# Design review: a minibinder for a Streptomyces ricin B lectin domain protein

This site asks a small helical binder to cover nonpolar side chains spread across strands and loops, while accommodating the polar groups among them that would otherwise bond to water. The target is a ricin B lectin domain-containing protein from Streptomyces, and the binder has 66 residues in three helices. All structures and binding effects described here are computed, not measured.

Target sequence: MARIIRAALAMAGSVAALAGGMTTAHAADTAPLSAAPAAETVVQLQVAGSGKCLDIPGASKADGKRAQQYTCNGTNAQQWRTVPVDKSAFELRSVASGKCLEVRRESTEVRAEVGQWGCKGLKHQRWQFVLVDPVEKLFQLRPTHVKDRCLDIPGGKKDNGVLAQQWYCNQTPAQLWRITPVSPAK

Starting binder: MIPETFDELFAFFEAQLSPEDARRFRRYMIRVYEKYFGEPYDGARRLDETERFNFKIAALDWIRDR

Predicted complex (target, then binder):
């Protein structure tokens, strides 16, 4: 993993037709902090309540496939590439499909579906990770298009196949996640 | 280059903060360290990939909300 550096914003994900390199010495010369030490780290996301992993059923490549919890199995259906997109937010791209984890239809409501869709660069496909329990190493995953919403396993259910949702942030084990880097799948 | 120690991981973030914010940042991150490991702070501690990622996120969370 690269050493923490601060500066290399200008070229990330860029389709820069012309100038290459950094823009001028103002806001554009600061790399997003989320990119600095571990750009595009692949992670497993394990929910505390069940110990299961966030999973795309069948490693589907389809738009609209809903994310579920499933017994952690190390497959690319359970691997998510964290792609920095600003100072403190990430896309979560399924390794299996290259698609972005999103809140369906940009819904601001609780019980909104969470699944994969082609990456559009929009806030409902961006996530902030909030460390809430350093002893148990647990994070909230918050979509950025709305406040007070968290990635959640409904009812704290423990079965395989329970579909993930957007819910109130309530710090219960049903919406607290361990984030573990893994070797990138091929 | 990969930061190998806790202090190396912190140097990047601290360099981007005012002196007062850097002192507050350091106090917070030491507290996170001690809860995370259950041990007194040791800035020379070598970090594995999971630890580096988790502490990066904790740092970004604090900086966002400072």

In the starting model, binder helix 3 supplies most of the interface. Its F53, N54 and I57 cover a target patch that includes F90, F129, F139 and I179. Helix 2 reaches the target's P134 and K137, and helix 1 meets the target loop containing L33 and A36. Each variant is a single edit to the running best, initially this design.

## 1. V32I

Binder V32, on helix 2, only grazes the target's L131 and P134. Predicted affinity after V32I is greatly improved, and the variant becomes the running best.

I32 rests against target P134, and the binder shifts on the target. Isoleucine keeps valine's branched, nonpolar character and adds a carbon, which probably closes a gap beside the proline ring.

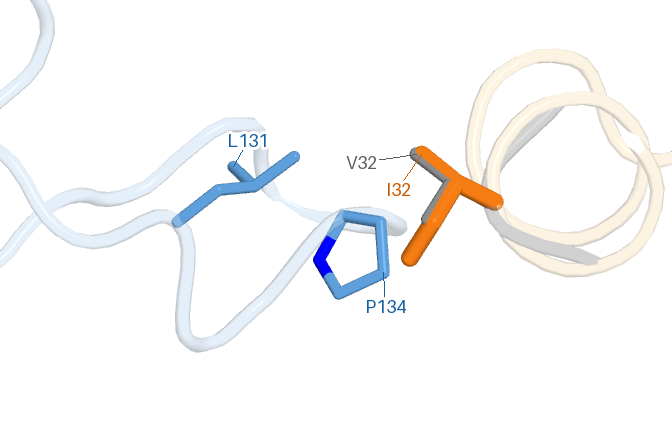
V32I beside target L131 and P134, with the old binder laid onto the new pose, the old side chain in gray, the new one in orange and target residues in blue. Dashes in these pictures mark polar contacts in a single prediction; the text follows the consensus of the predictions, so the two can differ.

## 2. D61N

Binder D61, on helix 3, lies against target V130. The model flags D61N as probably much tighter than the running best, and the edit is carried forward with V32I.

N61 keeps the V130 contact and hydrogen-bonds to the target backbone at F129 and L131. A charged aspartate side chain can only accept hydrogen bonds and is costly to remove from water. Asparagine's neutral amide both donates and accepts, which likely suits this exposed backbone. The binder also moves: its F13 gains target P37, while its F12 and F53 lose target L33 and P181, respectively.

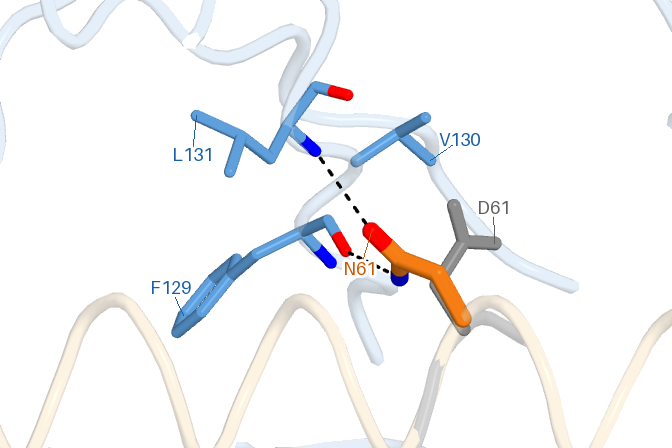
D61N with target F129, V130 and L131, the old binder overlaid on the new pose.

## 3. D7I

Binder D7, on helix 1, has no consistent partner on the target. In the calculations, D7I appears to be neutral for binding, so D7 stays.

I7 finds no partner either, and in the altered pose binder P3, L9 and F13 leave target P37. A nonpolar side chain presumably offers little without a surface to cover.

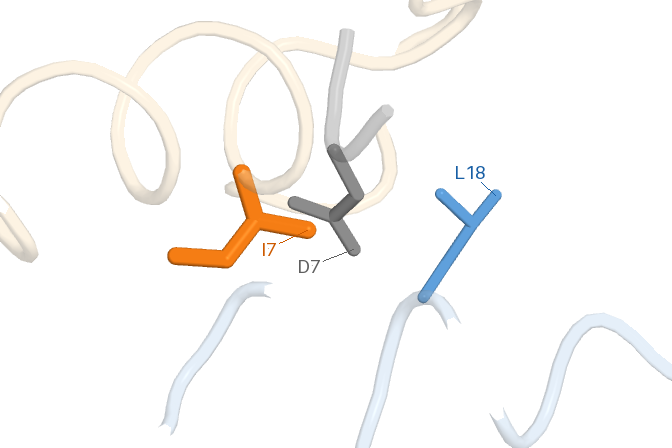
D7I, shown with target L18.

## 4. I57M

Binder I57, on helix 3, sits among the target's F90, F129 and F139. The predicted effect of I57M on binding is essentially null, and I57 is retained.

M57 touches the same rings. Elsewhere, binder F12 reaches target P37, and binder K56 hydrogen-bonds to that proline's backbone. The aromatic cluster seems to accept a branched or a flexible nonpolar side chain of this size about equally.

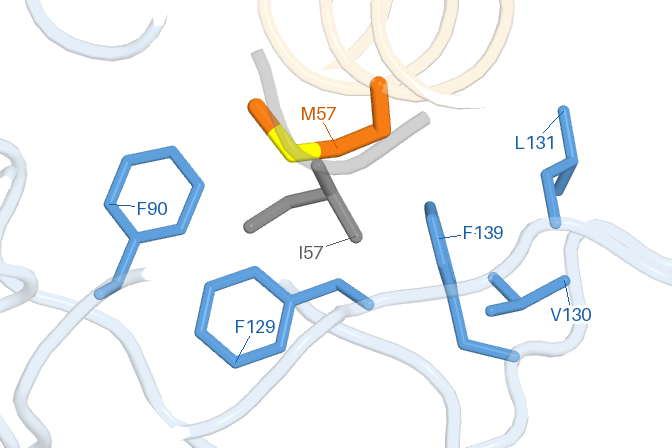
I57M among target F90, F129, V130, L131 and F139.

## 5. N54H

Binder N54, on helix 3, contacts target F139. The modelled interface after N54H is plausibly more stable, and the edit joins V32I and D61N in the running best.

H54 stays against F139 and adds a hydrogen bond to the backbone of target I179. The imidazole likely helps by offering both a flat face for the phenyl ring and a nitrogen within reach of the backbone. As the pose adjusts, binder F53 gains target T82, binder L9 and F13 lose target P37, and binder K56 loses a hydrogen bond to the backbone of target S34.

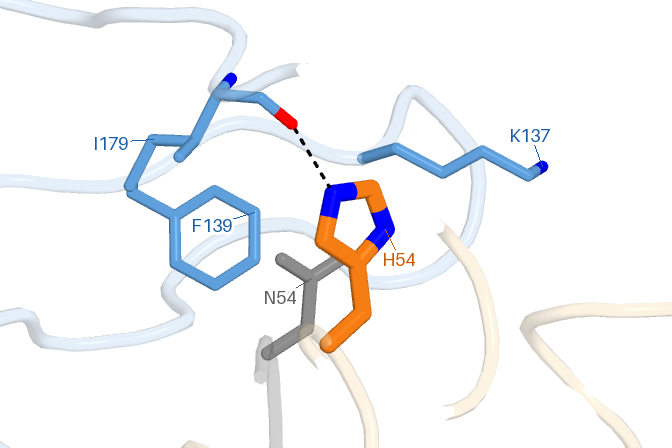
N54H with target K137, F139 and I179.

## 6. F12A

Binder F12, on helix 1, leans on the target's S34 and A36. Computed affinity after F12A is about unchanged, and the running best keeps F12.

The binder repositions, and A12 makes no lasting contact. Losing a whole ring without an evident penalty suggests that this loop contact contributes little.

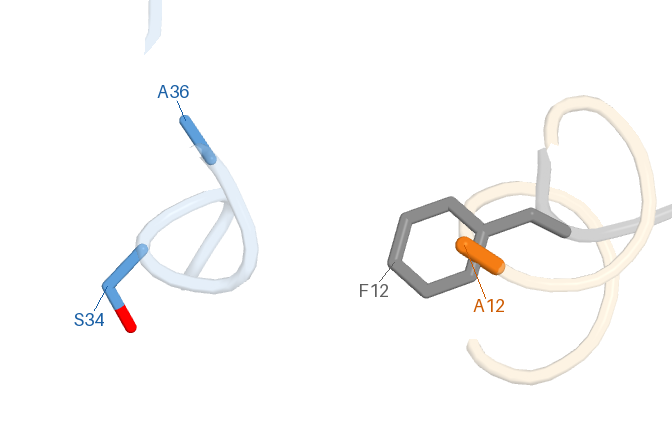
F12A beside target S34 and A36.

## 7. Y28I

Binder Y28, on helix 2, does not reliably touch the target. Y28I is flagged as probably indistinguishable from the running best in predicted binding, and is not carried forward.

The pose changes, but I28 is no more engaged than the tyrosine. The choice between aromatic and aliphatic probably matters little outside the contact surface.

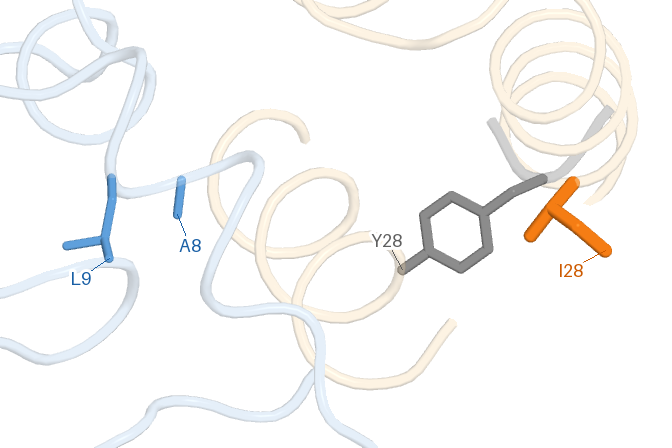
Y28I, shown with target A8 and L9.

## 8. D65E

Binder D65, near the end of helix 3, brushes target R3. As modelled, D65E appears to leave binding much as it is, so D65 remains.

Glutamate carries the same charge on a longer arm, yet in the shifted pose it forms no persistent contact, with R3 or anything else. A nearby opposite charge does not ensure a salt bridge, perhaps because water competes well at a helix end.

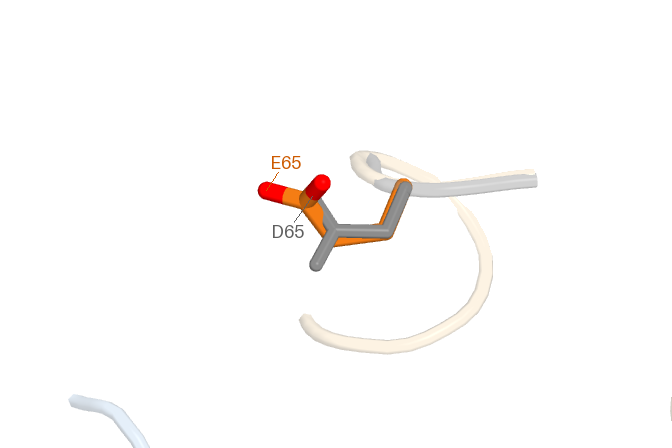
D65E with the old binder overlaid on the new pose and no target residue close enough to draw.

## 9. Q16M

Binder Q16, on helix 1, makes glancing contact with target L33. The prediction for Q16M shows no clear effect on binding, and the edit is set aside.

Methionine could in principle pair with leucine, but the binder settles differently and M16 has no stable hold on the target. Its nonpolar surface apparently goes unused.

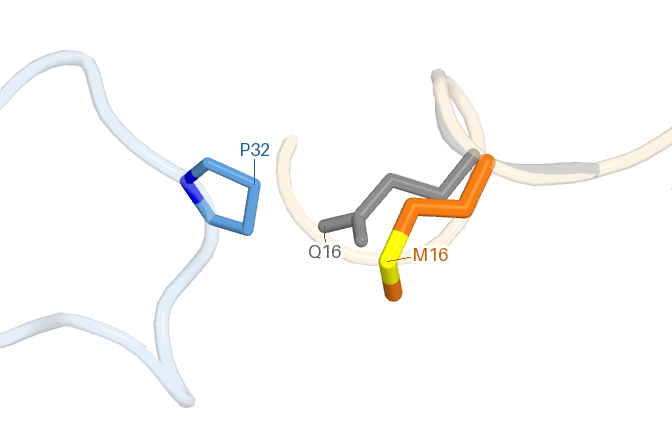
Q16M with target P32, the old binder superimposed on the new pose.

## 10. F12Y

Binder F12 still lies along target S34 and A36 in the running best. After F12Y, the computed interface is plausibly as stable as before, and phenylalanine stays.

With the pose displaced, Y12 keeps only A36, and its hydroxyl gains no hydrogen bond to the target. Alanine, phenylalanine and tyrosine all fare similarly, which points to a permissive position.

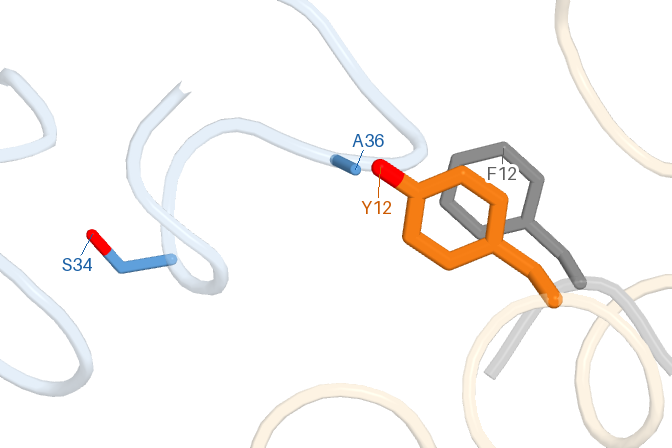
F12Y beside target S34 and A36.

## 11. Q16I

This edit puts a branched side chain in place of binder Q16, which just skims target L33. Expected affinity after Q16I is essentially unchanged, so Q16 is kept.

I16 does settle against L33. In the new pose, binder L9 and F12 meet target P37, binder K56 hydrogen-bonds to the backbone of target S34, and binder F53 loses target T82. The changes may offset one another, or contacts with this loop may simply be worth little.

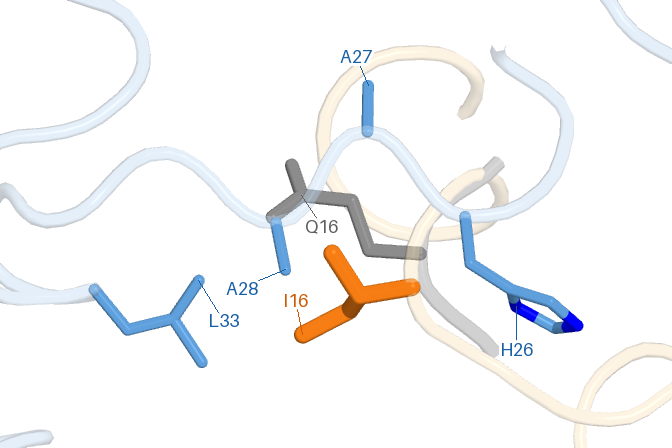
Q16I with target H26, A27, A28 and L33, the old binder overlaid on the new pose.

## 12. F13V

Binder F13, on helix 1, rests on target L33. The model flags F13V as probably binding on a par with the running best, which stands.

The smaller V13 still reaches L33 as the binder moves. Binder F12 gains target P32, while binder F53 and I63 lose target T82 and L33, respectively. An aromatic ring seems unnecessary at this position.

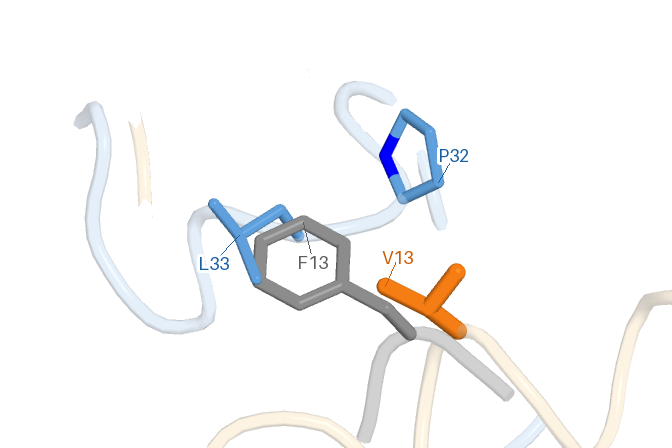
F13V with target P32 and L33, the old binder superimposed on the new pose.

## 13. L60M

Binder L60, on helix 3, touches target S88. By computation, L60M appears to be neutral for binding, and leucine is retained.

M60 keeps S88 and extends to target F90, while the pose shifts and binder I63 parts from target L33. The added reach into the aromatic cluster brings no evident gain, possibly because ordering a flexible methionine has its own cost.

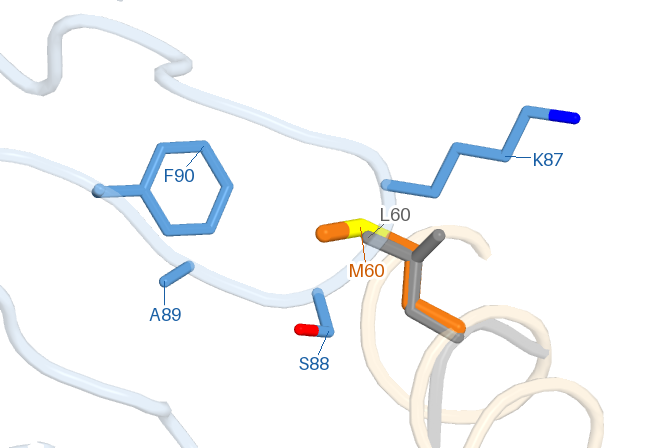
L60M with target K87, S88, A89 and F90, the old binder overlaid on the new pose.

## 14. R24W

Binder R24, on helix 2, lacks any regular contact with the target. The computed effect of R24W on binding is about null, and the edit is not adopted.

W24 also remains unengaged. The binder moves so that its L9 meets target P37, and its K56 touches target A36 and hydrogen-bonds to the backbone of target A38. These extra loop contacts seem to count for little.

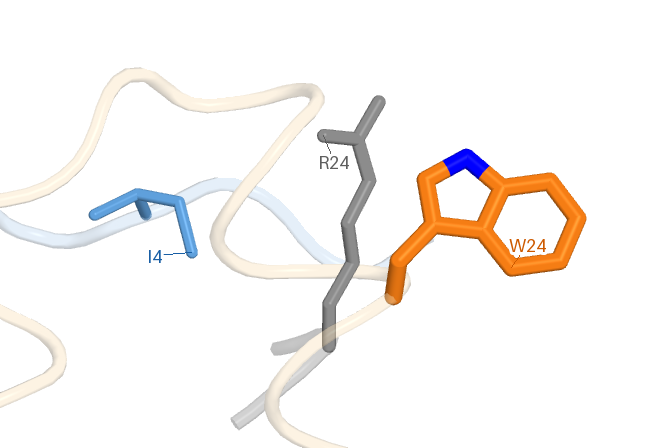
R24W, shown with target I4.

## 15. W62K

Binder W62 follows N61 on helix 3 but has no sustained target contact. The predicted interface after W62K is plausibly as stable as before, leaving the running best in place.

K62 has no steady partner either, probably because adjacent helix positions point in different directions. In the adjusted pose, binder L9 reaches target P37, and binder K56 hydrogen-bonds to the target backbone at S34 and A36, without apparent benefit.

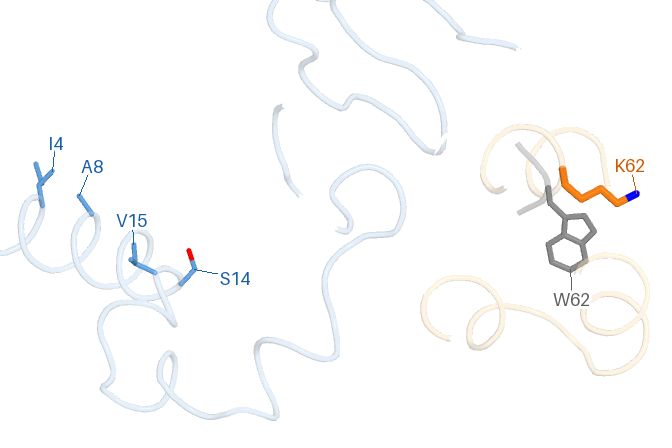
W62K, shown with target I4, A8, S14 and V15.

## The resulting design and what the target favors

The best design overall carries V32I, D61N and N54H. It is predicted to bind far better than the start, and its interface is modelled with confidence.

Final binder: MIPETFDELFAFFEAQLSPEDARRFRRYMIRIYEKYFGEPYDGARRLDETERFHFKIAALNWIRDR

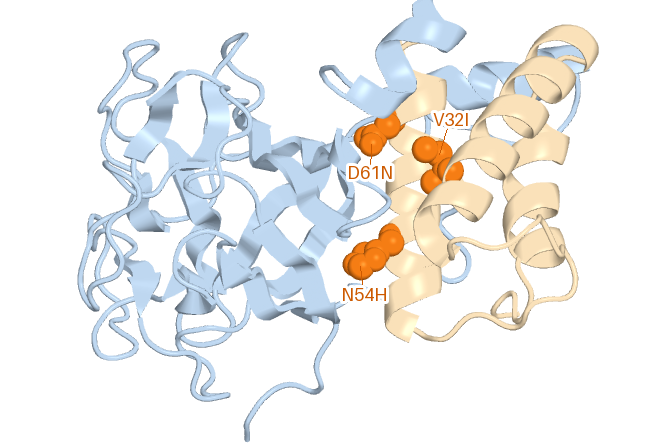
The whole final complex, with the target in pale blue, the binder in pale orange and the side chains changed by V32I, N54H and D61N as orange spheres.

The predictions favor a helix that covers the target's aromatic patch and hydrogen-bonds to the backbone beside it. Binder position 57 suits a medium-sized nonpolar side chain, isoleucine or methionine, against target F90, F129 and F139. Position 61 favors a neutral amide that pairs with the target backbone at F129 and L131. Position 54 favors histidine over asparagine, touching target F139 while bonding to the I179 backbone. On helix 2, position 32 favors isoleucine, which is long enough to meet target P134.

Binder F53 also covers target F129 and I179, binder K35 and Y36 meet target P134 and K137, and binder E49 and T50 meet target P181. No variant alters these residues, so their preferences remain untested.

The predictions argue against a carboxylate at binder position 61 and against the shorter valine at 32. They give no reason to add nonpolar bulk where nothing touches the target, or to pursue the target loop from P32 to A38, where contacts come and go with little computed effect. What they favor is close nonpolar fit and satisfied backbone groups around the target's F129, P134, F139 and I179.